The binder covered a surface of bacterial translation initiation factor IF-3 that ran from one strand edge, along a long helix, to a second strand edge and a sheet face rich in lysine and arginine. It was a 65-residue minibinder with three strands and a helix.

Target sequence: MRVIDDAGEMLGVMNTKDAQQLADEKNMDLVKVSPNAKPPVCKILDYGKFRYEEIQRLKEAKKNQKAVVIKEIRMSVRVEEHDINVKIKNCIKFLEQGNRVKVAIRFRGREMAYTEQGKDVLLNFAERVADLAVVEKSPKLEGRNMVMYLAPKKDK

Starting binder: DDRLIEIFFVVEDDDGKLYVFEAEVDPDDDEDDEFSEALEDFLEFFRENGKDISGFPRFFIRLPR

All structures and binding verdicts here came from computation, not experiment. Each round altered the reference, the best binder so far, and was compared with it.

## Round 1

Tyrosine in place of Glu6 was predicted to be neutral. Both side chains lay against the target's Tyr47 from the binder's first strand, so the ring found no new partner. The starting design remained the reference.

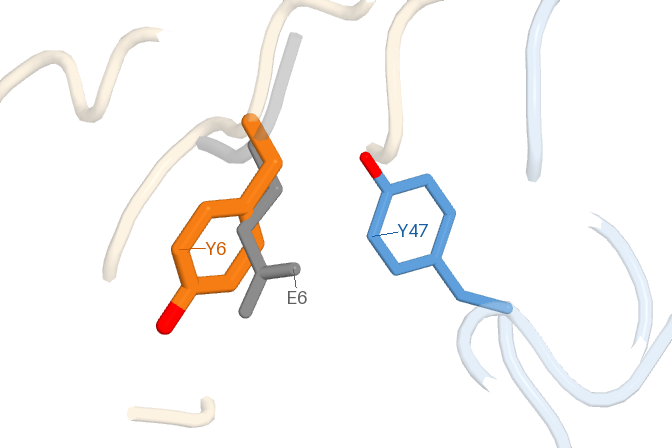
Tyrosine in place of Glu6 beside the target's Tyr47, with the old side chain gray, the new one orange and target residues blue. In every panel, a dashed line is a polar contact in that particular model; the text goes by what most predictions agree on, which may be fewer bonds.

## Round 2

Isoleucine in place of Leu18, with aspartate in place of Glu31, ranked about the same and was not kept. On the second strand, residue 18 held its backbone hydrogen bonding to the target's Val68 while trading contact with Leu58 for Lys62. The helix acid at 31 switched from the target's Lys32 to Arg106 and Arg144.

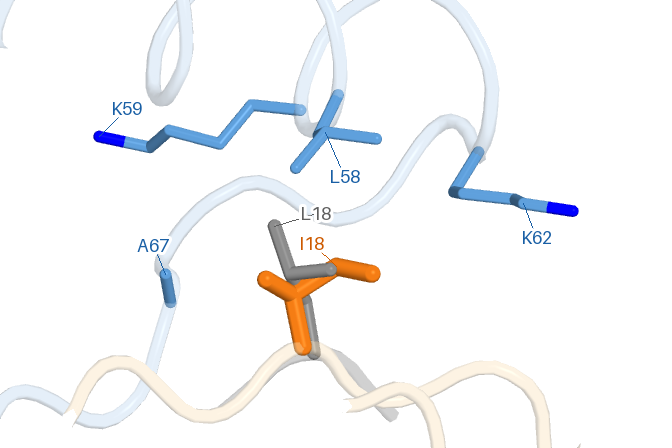
Isoleucine in place of Leu18, with the target's Leu58, Lys59, Lys62 and Ala67.

## Round 3

Arginine in place of Glu48 and tyrosine in place of Arg65 underperformed in silico. Glu48 had formed salt bridges from the helix to the target's Lys137 and Lys140, and the terminal Arg65 to the target's Asp29. Losing those charge pairings may have hurt, but the variant could not be docked reliably.

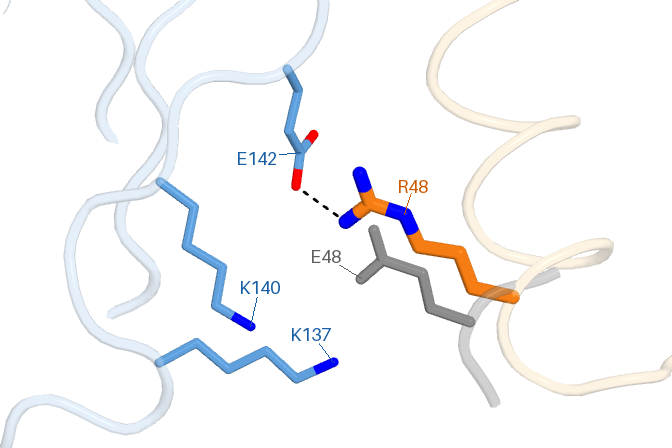
Arginine in place of Glu48, with the target's Lys137, Lys140 and Glu142.

## Round 4

Phenylalanine in place of Tyr19 left the ranking essentially unchanged and was not retained. Either ring rested on the target's Val68, suggesting that the hydroxyl contributed little.

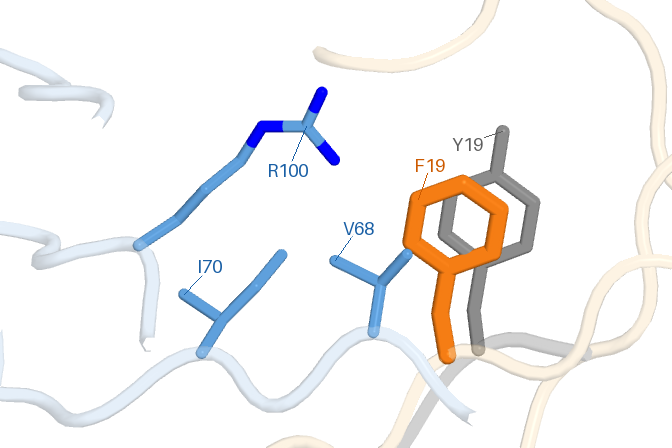
Phenylalanine in place of Tyr19, with the target's Val68, Ile70 and Arg100.

## Round 5

With methionine in place of Phe21, lysine in place of Ala23 and asparagine in place of Pro64, the design ranked worse. Phe21 and Ala23, on the second strand, had contacted the target's Ile70 and Glu72 respectively, while Pro64 only grazed its Gln20. The new binding mode was too uncertain to reveal a cause.

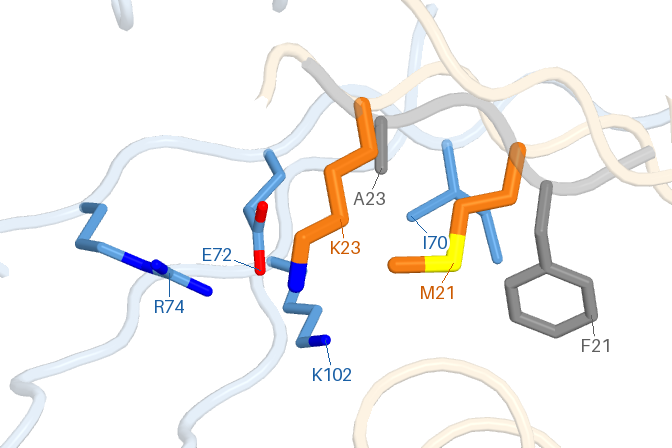
Lysine in place of Ala23 and methionine in place of Phe21, with the target's Ile70, Glu72, Arg74 and Lys102.

## Round 6

Tyrosine in place of Asp41 was predicted to be strongly beneficial and gave a new reference. The aspartate, on the helix, had paired with the target's Lys102 but sat near the like charges of Glu72 and Glu142. The tyrosine instead nestled against the target's Ile70, Glu136, Lys137 and Tyr149, hydrogen bonding to Glu136. Relieving repulsion while covering a partly nonpolar patch probably outweighed the lost salt bridge.

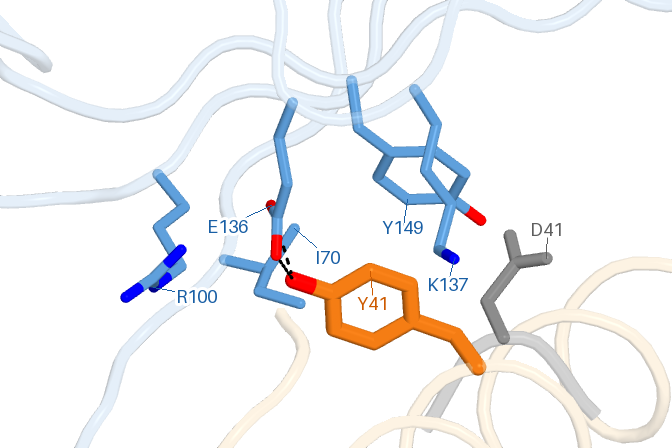
Tyrosine in place of Asp41, the old binder overlaid on the new pose, with the target's Ile70, Arg100, Glu136, Lys137 and Tyr149.

## Round 7

Isoleucine in place of Val10, glutamine in place of Lys17 and glutamate in place of Asp33 together outperformed the reference in silico, and all were carried forward. Residue 10 stayed on the target's Leu58. Residue 17 moved its hydrogen bond from the target's Gln65 to the Lys66 backbone and met Val68. The longer acid at 33 reached the target's Arg144 as well as Arg106. No substitution could be credited individually.

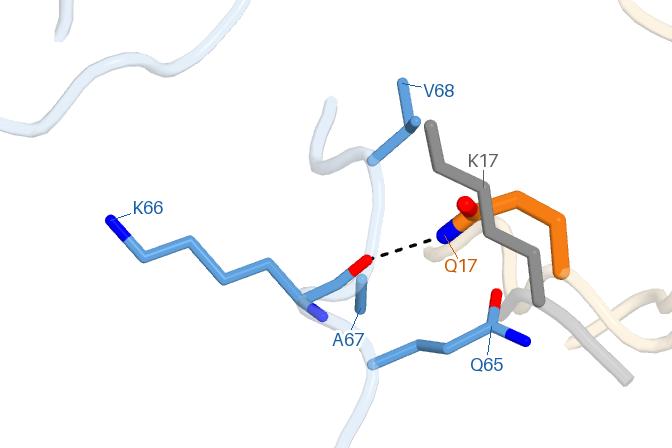
Glutamine in place of Lys17, with the target's Gln65, Lys66, Ala67 and Val68.

## Round 8

Leucine in place of Ala23, valine in place of Glu34 and lysine in place of Glu37 were far inferior by the score. The helix lost its salt bridges from Glu34 to the target's Arg74 and Lys102, and from Glu37 to Lys102. The new lysine sat near the target's Lys140, and the leucine hardly reached Glu72. Stripping acids from opposite a basic patch was a likely cause.

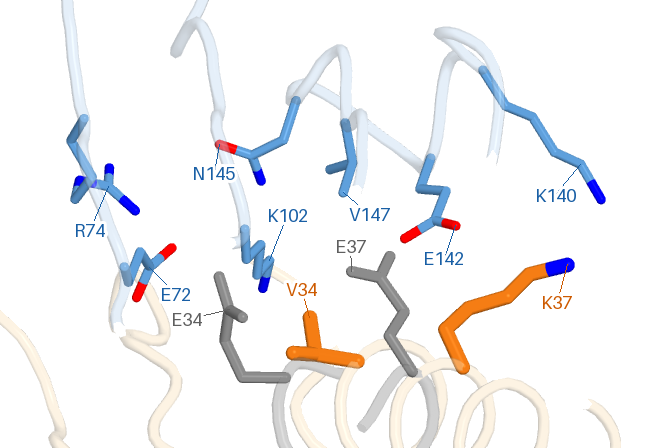
Lysine in place of Glu37 and valine in place of Glu34, with the target's Glu72, Arg74, Lys102, Lys140, Glu142, Asn145 and Val147.

## Round 9

Arginine in place of Glu44 was expected to make a weaker binder. A salt bridge from the helix to the target's Lys137 became a meeting of positive charges, and the binder's Tyr41 lost contact with that lysine. The site appeared to prefer an acid.

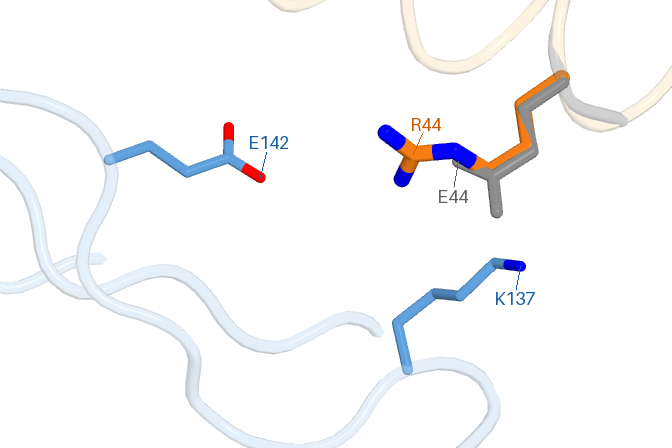
Arginine in place of Glu44, with the target's Lys137 and Glu142.

## Round 10

The design ranked much worse with arginine in place of Glu12 and alanine in place of Phe59. On the first strand, a salt bridge to the target's Lys62 gave way to a hydrogen bond with the Leu58 backbone. On the third, alanine gave up most of the ring's contact with the target's Pro35 and Asn36. This round could not separate the two losses.

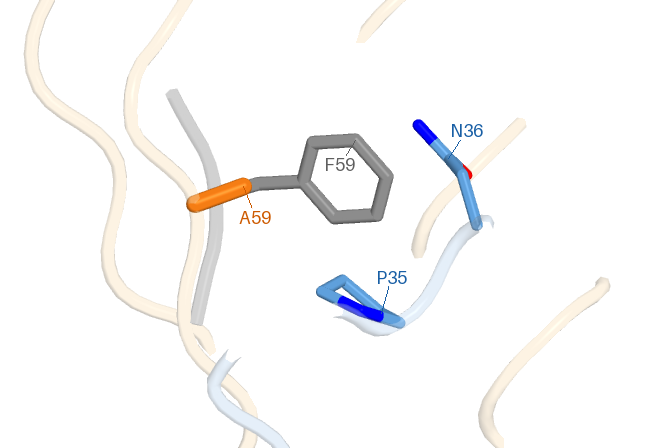
Alanine in place of Phe59, with the target's Pro35 and Asn36.

## Round 11

Histidine in place of Glu48, with methionine in place of Leu63, was predicted to be deleterious. Methionine preserved the backbone pairing with the target's Leu30 and the packing against Leu30 and Lys32. Histidine found no lasting partner, making the lost salt bridge to the target's Lys137 the likelier cause.

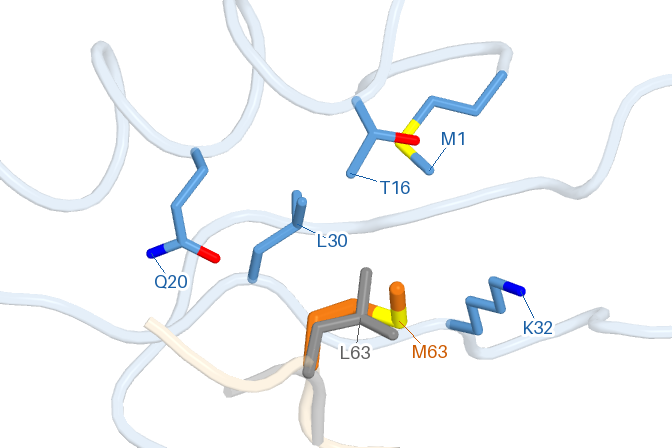
Methionine in place of Leu63, with the target's Met1, Thr16, Gln20, Leu30 and Lys32.

## Round 12

Leucine in place of Phe21, tyrosine in place of Val25 and isoleucine in place of Leu63 underperformed by a wide margin in silico. Phe21 had spanned the target's Ile70, Glu72 and Lys102, whereas leucine reached only Ile70. Residues 25 and 63 kept their partners, so suspicion fell on the missing ring, also absent in round 5.

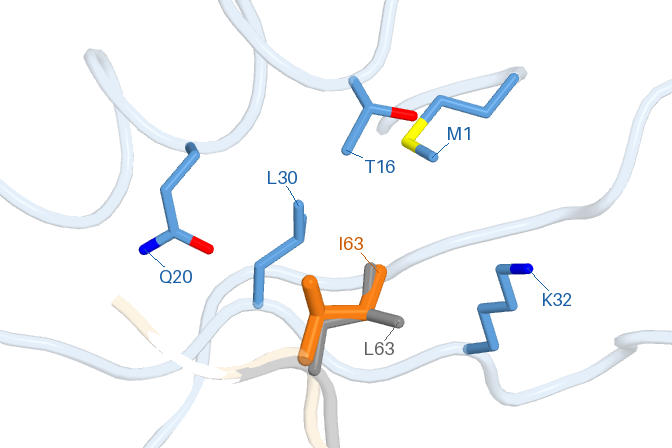
Isoleucine in place of Leu63, with the target's Met1, Thr16, Gln20, Leu30 and Lys32.

## Round 13

Phenylalanine in place of Tyr19, proline in place of Asp29 and isoleucine in place of Phe60 ranked far worse. No dependable complex emerged. The binder's Asp29 had paired from a loop with the target's Arg74, Arg106 and Arg108, and Phe60 had lain against its Val33, Phe50 and Glu54. These losses were the likelier causes, since the substitution at 19 had been neutral earlier.

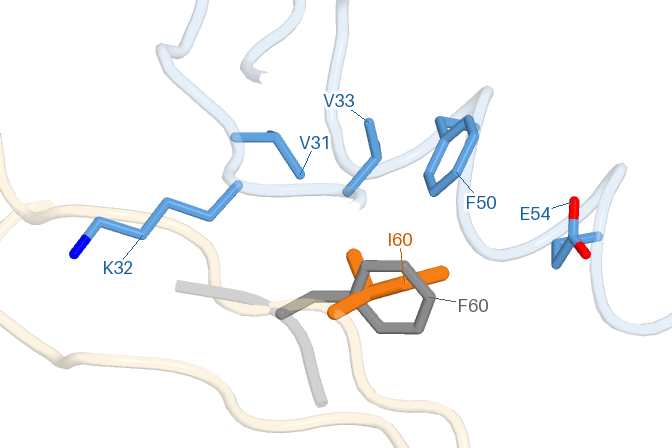
Isoleucine in place of Phe60, with the target's Val31, Lys32, Val33, Phe50 and Glu54.

## Round 14

A much weaker binder was expected with tyrosine in place of Phe8, methionine in place of Val20 and asparagine in place of Ala23. Phe8 had rested on the target's helix at Tyr47, Phe50, Arg51 and Glu54. Val20 had touched the target's Ile55 and Val69 within the strand pairing, and Ala23 its Glu72. Larger side chains may have crowded these sites, but the modelled placement was too doubtful to tell.

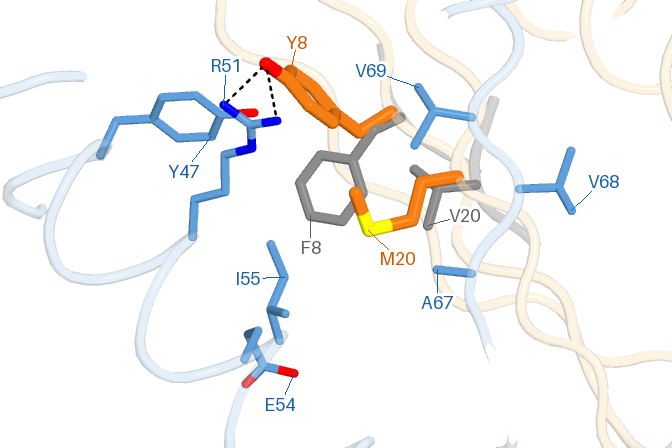
Methionine in place of Val20 and tyrosine in place of Phe8, with the target's Tyr47, Arg51, Glu54, Ile55, Ala67, Val68 and Val69.

## Round 15

Tyrosine in place of Arg3, with alanine in place of Phe59, was superior by the score and became the reference. The contacts did not explain this: neither residue at loop position 3 engaged the target steadily, and alanine only brushed its Lys32, Val33 and Pro35. The ring at 59 seemed dispensable, which pointed to arginine at 12 as the problem in round 10.

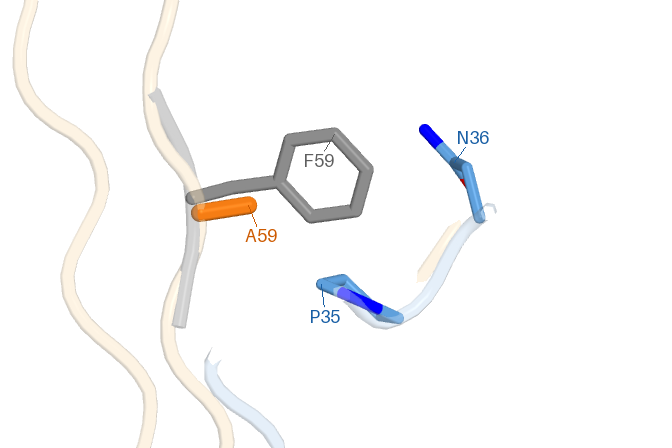
Alanine in place of Phe59, with the target's Pro35 and Asn36.

## Round 16

Phenylalanine in place of Glu6, tyrosine in place of Phe45 and glutamine in place of Gly55 ranked worse. Phe45 had skimmed the target's Arg100 and Glu136; tyrosine hydrogen bonded to both and packed against Ile70, Lys137 and Tyr149. However, residue 6 drew away from the target's Tyr47, and the binder's Phe8 lost Tyr47 and Phe50, perhaps outweighing those gains. Residue 55 stayed off the interface.

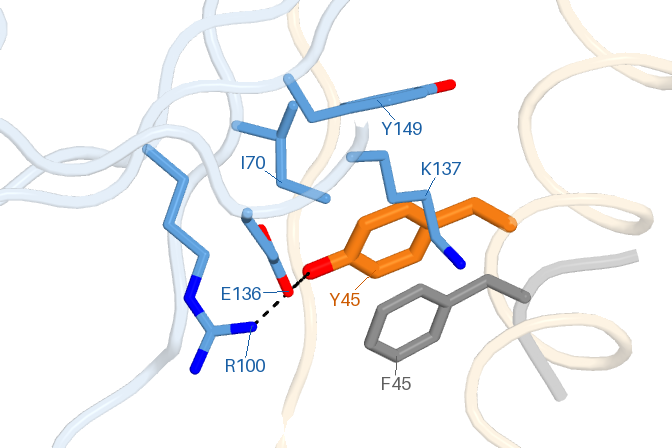
Tyrosine in place of Phe45, the old binder overlaid on the new pose, with the target's Ile70, Arg100, Glu136, Lys137 and Tyr149.

## What the predictions favored

The best design came from round 15 and carried Tyr3, Ile10, Gln17, Glu33, Tyr41 and Ala59. It ranked far better than the start, with a confidently predicted interface.

Final binder: DDYLIEIFFIVEDDDGQLYVFEAEVDPDDDEDEEFSEALEYFLEFFRENGKDISGFPRAFIRLPR

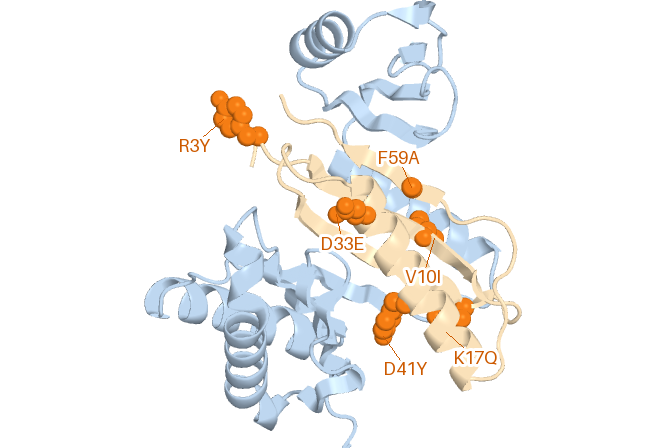
The final complex, with the target pale blue, the binder pale orange and side chains differing from the start as orange spheres.

The modelled interface rested on backbone pairing: binder residues 18, 20 and 22 with the target's Val68, Ile70 and Glu72, and 61 and 63 with its Lys32 and Leu30. The clearest preference was for tyrosine at 41, over the target's Ile70 and Tyr149. Mostly from combined substitutions, the predictions also favored keeping phenylalanine at 8, 21 and 60 and compact side chains at 20 and 23.

They favored acids at binder positions 12, 29, 34, 37, 44 and 48, facing the target's lysines and arginines. They disfavored removing or reversing those charges, most clearly at 44, and leaving an acid at 41, close to the target's own glutamates.